Biochemist: The target is a bacterial DUF4143 domain-containing protein: MSAELPLVRRLEPWHANVGKRLVKSPRVYVRDSGITHTLLGLTTQKDLLGHPVVGASWEGFVIETLIAAAPAGTESNFYRTSAGAEIDLLLTPPGGRPWAIEIKRSLTPKLEKGFYLACEDIDPARRIVVYPGQEVFPLKNGIEAMPLASLGKSLLDLV

The starting minibinder has 81 residues: DDNDKSRPAMIVIQDGNLTLLAIKKEGKIIFFATRTNEKGEILPAMLTIKVDLNVKEFKEFIEKNKDKIISYFSKKLEELQ

The two are predicted to dock like this:
């Protein structure tokens, strides 16, 4: 049995020239895997064994899901300034403007001032709060609260 | 070349407090599963399978294996508690 290898993803800071000091430290998300490769009983000529990844944080899980759903070539970043503007995840589809995504764990998501400030800096194409609920609903300032599955579908539909 | 193999697709399965997304993309199926425990905490898990299916084959694969997939993730998320 091979040793288990953790997977690490780093989000890069957004390099937009917005006239504010940016925090450029990458975020590190550790993906852990307990490898059980026979569970699904694949029996066709197309069978390939995968590598399970278990135990991700909610934020890391959401980021991985959305990157997987996004078009190939989509850039992923975070945004944070010394003035307190911040966005958890920016996804920029090829040839498009960024989607600003805030990640919340609450069924009643509430946005912080930093997200509004960051959206003023960046003027994103979409302003989204992804949360673990079941309904899409509007918030102030053109912001949409979206379930993870709904946001994932929106990204898949870009292709 | 079969354009259906290059097309992404997603299937959502709800089973009680388990939500499972299966995403077919780029020669892979990626499963994203979450379950909310009694404390309101969200327990995530995911699994990637390297297999290149068209959309019809993907739907058939998920439907044929639905109970096994649900059972696997239910057990896995139970182990995380």

What does the site look like?

Structural biologist: It is largely hydrophobic. The binder's strands cover target Trp58, Phe61, Thr65 and Ala68 and reach the helix bearing Ala149 and Leu156, while a binder helix meets target Leu39 and Val54. These complexes are modeled, and every binding outcome is predicted from them rather than measured.

Biochemist: What does Met46Ser do in the binder's fourth strand?

Structural biologist: Met46 rests against target Val53 and Glu64, with a backbone hydrogen bond to Val53. The mutation is expected to reduce affinity relative to the start. No reliable pose emerges, but serine may be too small to replace methionine's packing.

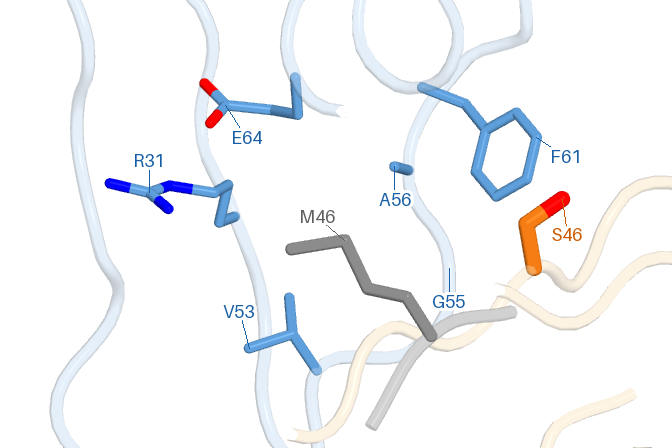
Met46Ser overlaid on the earlier pose near target Val53 and Glu64, with the old side chain gray, the new one orange and target residues blue. Throughout, dashed lines are the polar contacts of just the one model drawn; only those that persist from model to model count as bonds in the text.

Biochemist: And Lys25Asp, in the second strand?

Structural biologist: Lys25 hydrogen-bonds to the backbone of target Ala68 and Ala70. This design comes out behind in the prediction. Its placement is uncertain, though aspartate, short and negative, presumably cannot replace lysine as a donor to backbone carbonyls.

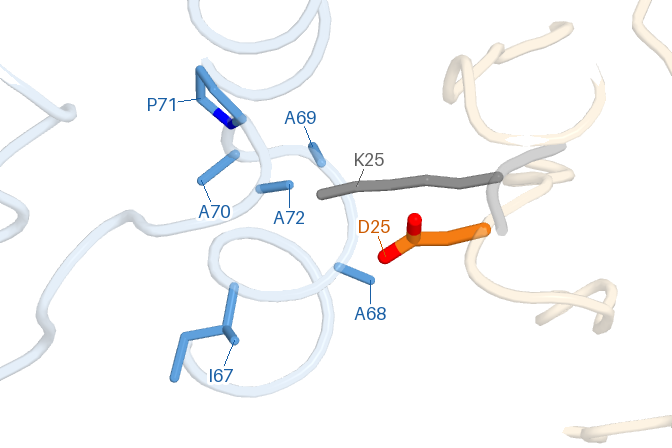
Lys25Asp beside target Ala68 and Ala70.

Biochemist: What about Lys76Gln, in the second helix?

Structural biologist: Lys76 leans on target Val54. Predicted affinity is about unchanged, so the start remains the current lead. Gln76 has no stable partner, but the binder shifts and its Phe61 and Asn65 reach target Leu39, perhaps compensating.

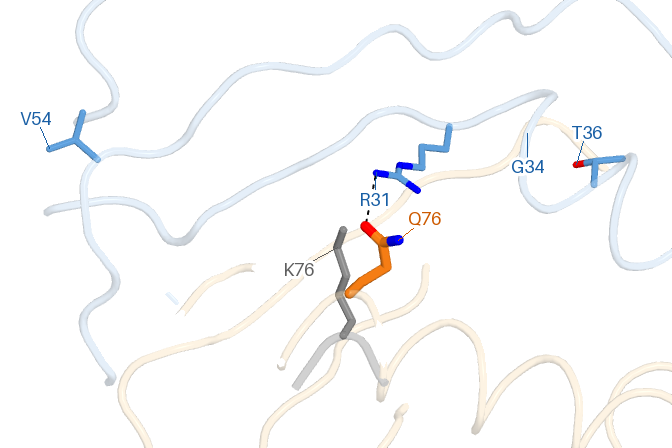
Lys76Gln near target Arg31 and Val54.

Biochemist: How does Ile23Val/Pro44Ile/Glu57Ala fare?

Structural biologist: In the strands, Ile23 touches target Ala69 and Pro44 touches target Phe61; helical Glu57 has no steady contact. The combination is expected to reduce affinity. With no dependable pose and three mutations together, the cause stays open.

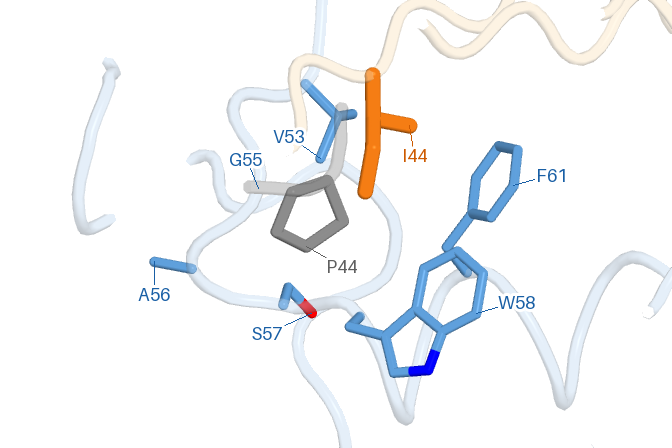
Pro44Ile near target Trp58 and Phe61.

Biochemist: And Leu18Lys/Pro44Val/Ala45Val?

Structural biologist: Leu18, in the second strand, has no steady partner. Pro44 meets target Phe61, and neighboring Ala45 grazes target Val53, Val54 and Phe61. The prediction puts this design behind. Its binding mode is unresolved, and no single mutation can be blamed.

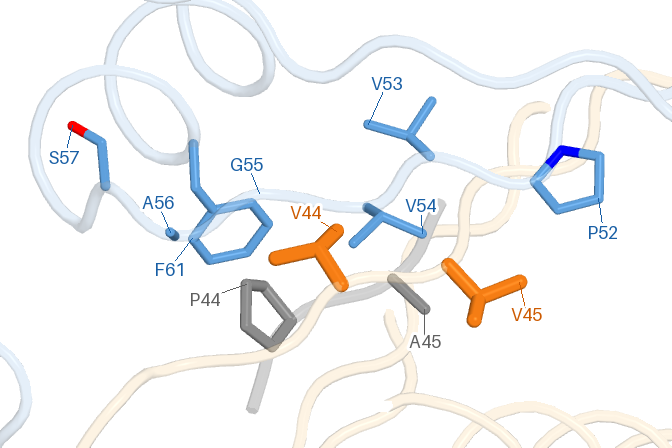
Pro44Val and Ala45Val near target Val53, Val54 and Phe61.

Biochemist: What happens with Phe32Tyr/Val51Met/Asp52Val?

Structural biologist: Phe32, in the third strand, nestles among target Phe61, Glu64, Thr65 and Ala68. Loop residues Val51 and Asp52 brush target Lys46, and Val51 also skims Leu48. Reduced affinity is expected. The geometry is uncertain; burying tyrosine's hydroxyl could be costly, but the loop mutations may also matter.

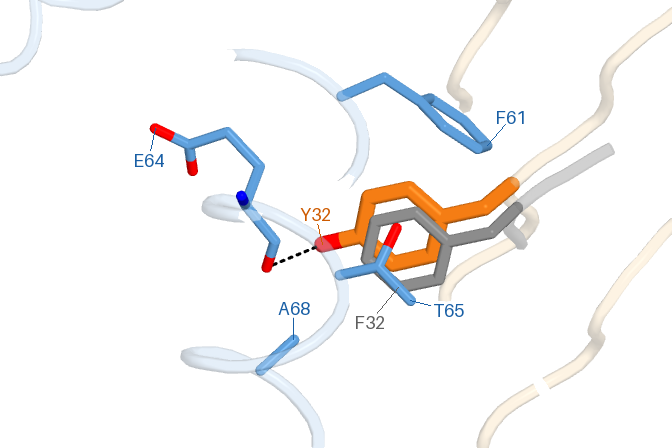
Phe32Tyr among target Phe61, Glu64, Thr65 and Ala68.

Biochemist: What about Ala22Ile?

Structural biologist: Ala22 lies in the second strand without a steady target contact. The mutation is expected to enhance affinity, and this design becomes the current lead. Ile22 has no such contact either, so the interface doesn't explain the gain. A beta-branched residue might stabilize the strand.

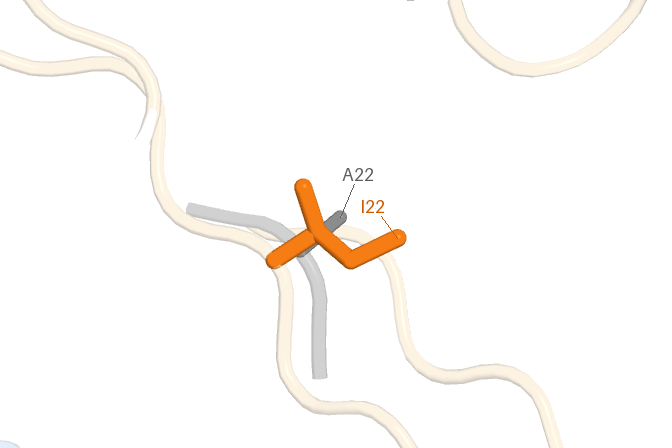
Ala22Ile, with no target residue close enough to draw.

Biochemist: With Ile22 carried forward, what does Phe32Lys do?

Structural biologist: It replaces the ring lying against target Phe61, Glu64, Thr65 and Ala68. The design comes out far behind in the prediction, with no trustworthy pose. Despite the nearby glutamate, this patch probably needs a nonpolar partner and penalizes a buried charge.

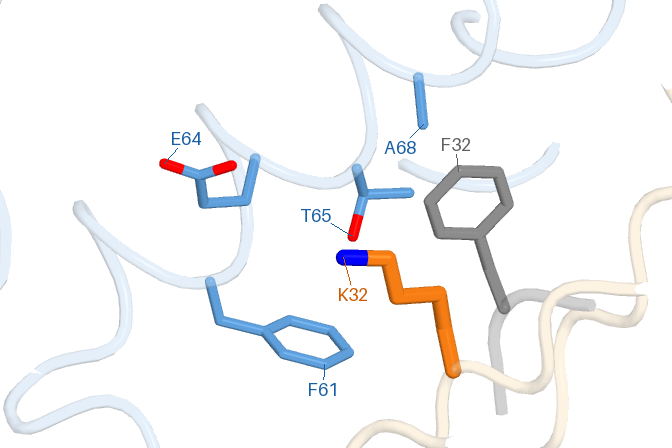
Phe32Lys among target Phe61, Glu64, Thr65 and Ala68.

Biochemist: And Glu26Gln?

Structural biologist: Glu26 sits in a loop, just grazing target Ala72. The prediction is essentially level, so glutamate stays. Gln26 grazes the same residue, and binder Met10 picks up target Gly152. Charge seems to matter little at this edge.

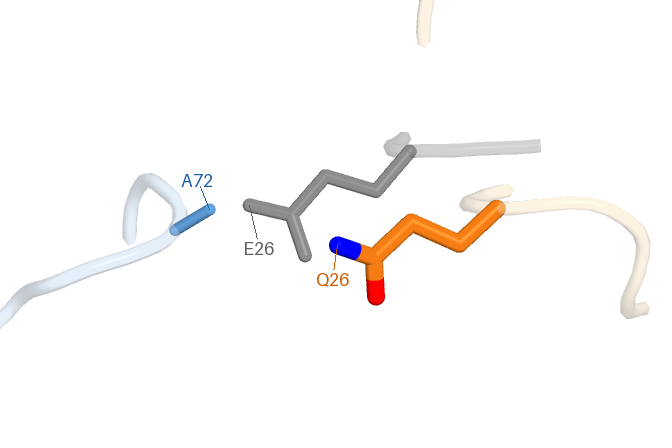
Glu26Gln beside target Ala72.

Biochemist: How about Met46Gly?

Structural biologist: In the current lead, Met46 lies against target Arg31 and Glu64. Glycine is expected to reduce affinity sharply. The binder cannot be placed reliably, but as with serine, lost bulk is a plausible cause, and glycine may also loosen the strand.

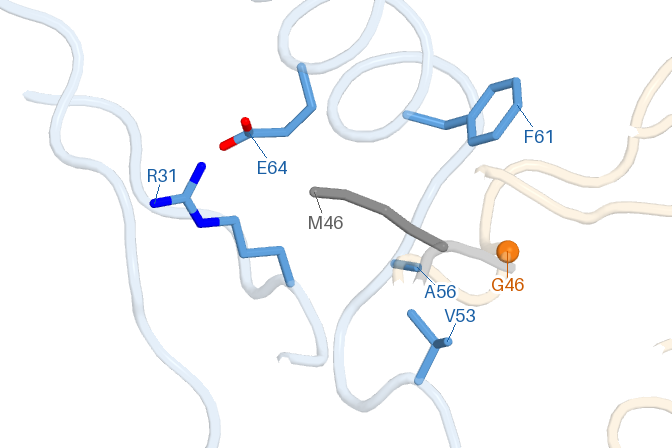
Met46Gly overlaid on the earlier pose near target Arg31 and Glu64.

Biochemist: What comes of Phe32Val/Thr34Tyr/Met46Trp?

Structural biologist: Phe32 covers the patch around target Phe61 and Thr65, its strand neighbor Thr34 also meets Phe61, and Met46 touches target Arg31 and Glu64. Predicted affinity holds about steady, and the current lead stands.

In a shifted pose, Val32 keeps target Phe61 and Thr65, while Tyr34 and Trp46 both reach target Trp58 and Phe61. Binder Pro44 loses its contact with that phenylalanine. The added rings may offset the smaller side chain at 32.

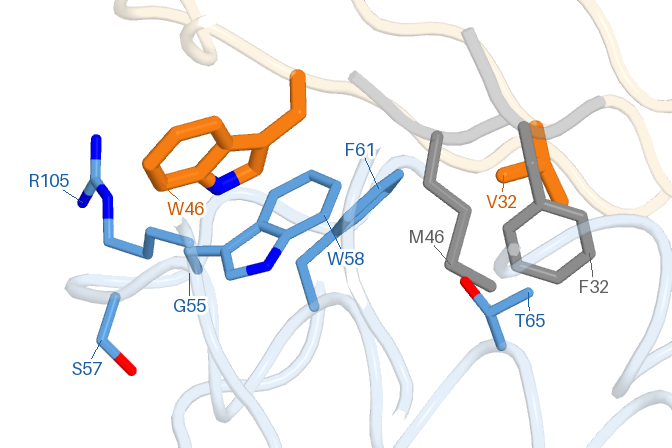
Met46Trp and Phe32Val near target Trp58, Phe61 and Thr65, with the old binder overlaid on the new pose.

Biochemist: And Ile42Lys, in the fourth strand?

Structural biologist: Ile42 sits against target Trp58 and Pro132. Lysine comes out behind in the prediction. It keeps Trp58 but loses Pro132, although binder Ile23 gains target Leu156. A branched hydrophobic side chain probably suits those two rings better.

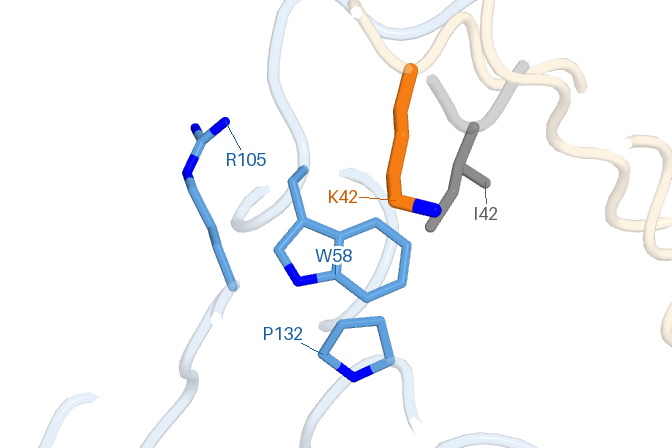
Ile42Lys near target Trp58, Arg105 and Pro132.

Biochemist: What does Pro44Val do alone?

Structural biologist: Pro44 contacts target Phe61. Valine is expected to enhance affinity greatly, and it joins the current lead. It retains Phe61 and adds target Pro26. Elsewhere, binder Met10 and Val12 gain target Gly152 and Ala149, and binder Gln14 hydrogen-bonds to target Gln134.

Valine favors strands and restores the backbone NH that proline lacks, which may seat the sheet better. The earlier losses with valine or isoleucine here came with other mutations and without Ile22.

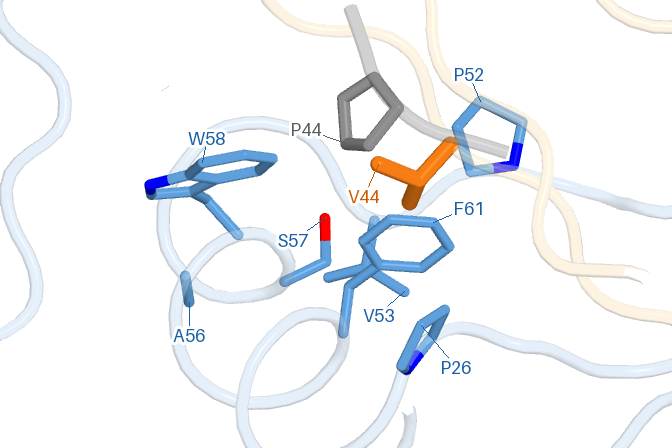
Pro44Val near target Pro26, Trp58 and Phe61.

Biochemist: And Ala45Val on that background?

Structural biologist: Ala45 now only skims target Phe61. This design falls far behind in the prediction. Val45 brushes target Val53 and Gly55, the binder moves, and its new Val12 and Gln14 contacts disappear. The extra bulk may disturb how this particular sheet sits.

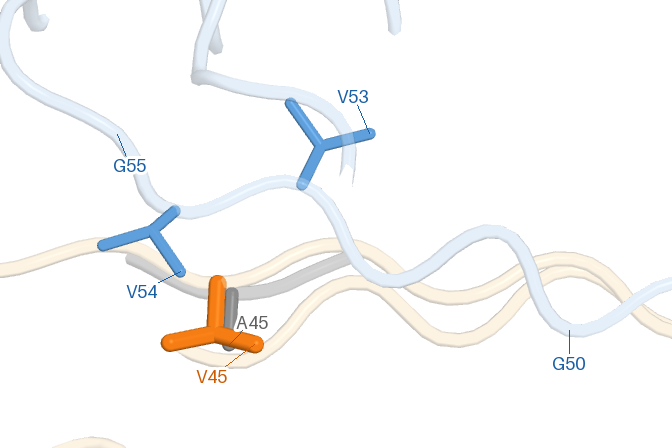
Ala45Val near target Val53 and Gly55.

Biochemist: What about Met10Ile, in the first strand?

Structural biologist: Met10 lies over target Gly152 and Lys153. A large reduction in affinity is expected. Ile10 touches Lys153 and Leu156 but misses Gly152, and binder Leu21 loses target Leu148. Flexible methionine may fit the shallow surface over glycine better than a branched residue does.

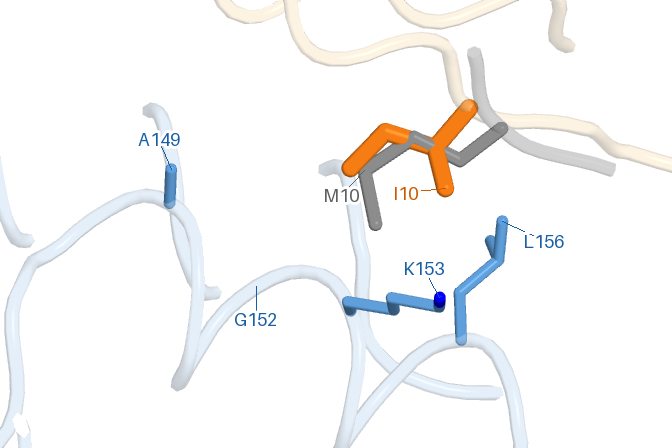
Met10Ile near target Gly152, Lys153 and Leu156.

Biochemist: How does Gln14Glu/Thr34Trp/Ala45Val fare?

Structural biologist: Gln14, in the first strand, hydrogen-bonds to target Gln134, while Thr34 touches target Phe61 and Ala45 grazes it. The design comes out ahead in the prediction and becomes the current lead.

Glu14 has no steady partner, but Trp34 spans target Trp58, Phe61 and Leu148, and Val45 meets target Pro52. Binder Leu21 trades target Leu148 for Thr65, and binder Lys68 gains target Thr38. The broad indole plausibly helps, though no design isolates it. Since Ala45Val alone falls far behind, its effect may depend on its companions.

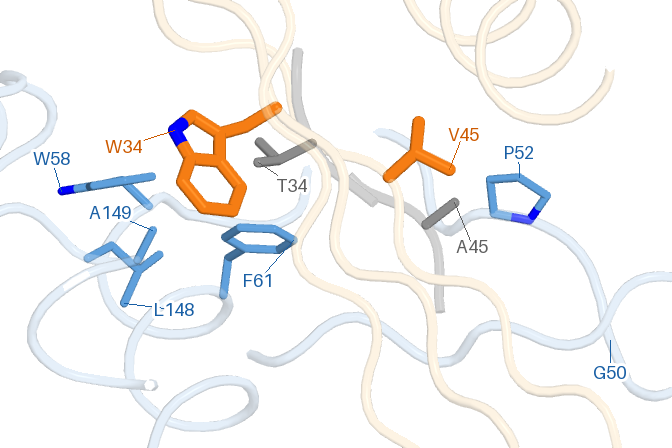
Thr34Trp and Ala45Val near target Pro52, Trp58, Phe61 and Leu148.

Biochemist: And Ile49Arg/Leu53Tyr/Lys68Arg?

Structural biologist: Ile49, in the fourth strand, contacts target Leu39 and Leu40. Loop residue Leu53 has no steady partner, and helical Lys68 touches target Thr38. Together the mutations are expected to reduce affinity greatly. The pose changes, none of the new residues holds a contact, and binder Ile42, Val44 and Tyr72 lose some packing. Arginine probably suits the leucine patch poorly, but its share cannot be separated.

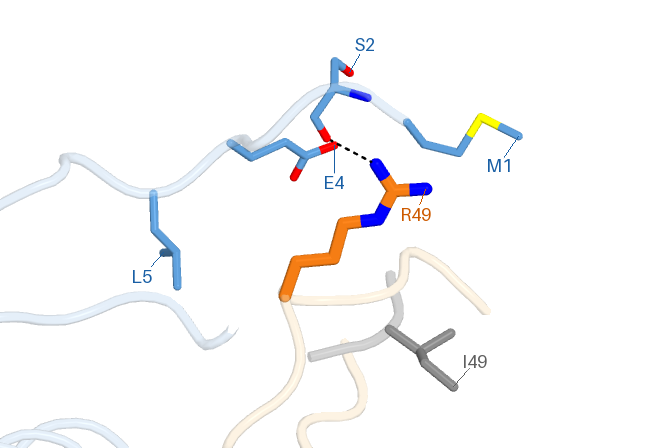
Ile49Arg near target Met1, Ser2, Glu4 and Leu5, with the old binder overlaid on the new pose.

Biochemist: Which design is best overall?

Structural biologist: The one carrying Gln14Glu/Ala22Ile/Thr34Trp/Pro44Val/Ala45Val, which has a confidently modeled interface and comes out far ahead of the start in the prediction: DDNDKSRPAMIVIEDGNLTLLIIKKEGKIIFFAWRTNEKGEILVVMLTIKVDLNVKEFKEFIEKNKDKIISYFSKKLEELQ

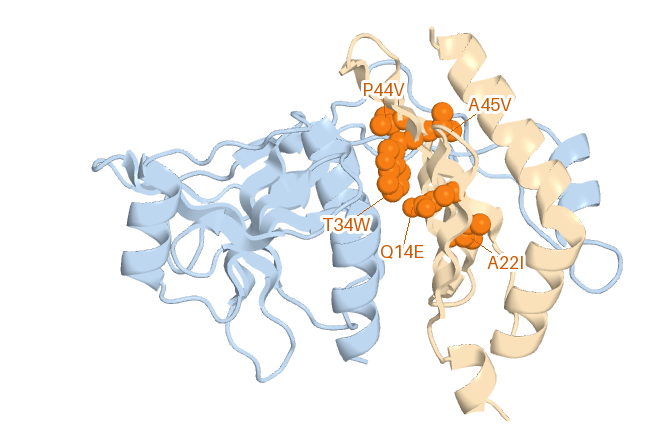
The final complex, with the target pale blue, the binder pale orange and side chains that differ from the start as orange spheres.

Biochemist: So what does this target want from a binder?

Structural biologist: The predictions favor a hydrophobic sheet over target Trp58 and Phe61, built from binder Phe32, Ile42 and Val44, with Trp34 supported only alongside Glu14 and Val45. They also favor flexible Met10 over target Gly152, a donor like Lys25 for the target backbone, a sizable side chain at binder position 46 and probably a nonpolar one at 49 against target Leu39 and Leu40. Binder Ile22 appears to help indirectly.

On the binder, they argue against lysine at 32 or 42, aspartate at 25, isoleucine at 10, tiny residues at 46, proline at 44, and valine introduced alone at 45.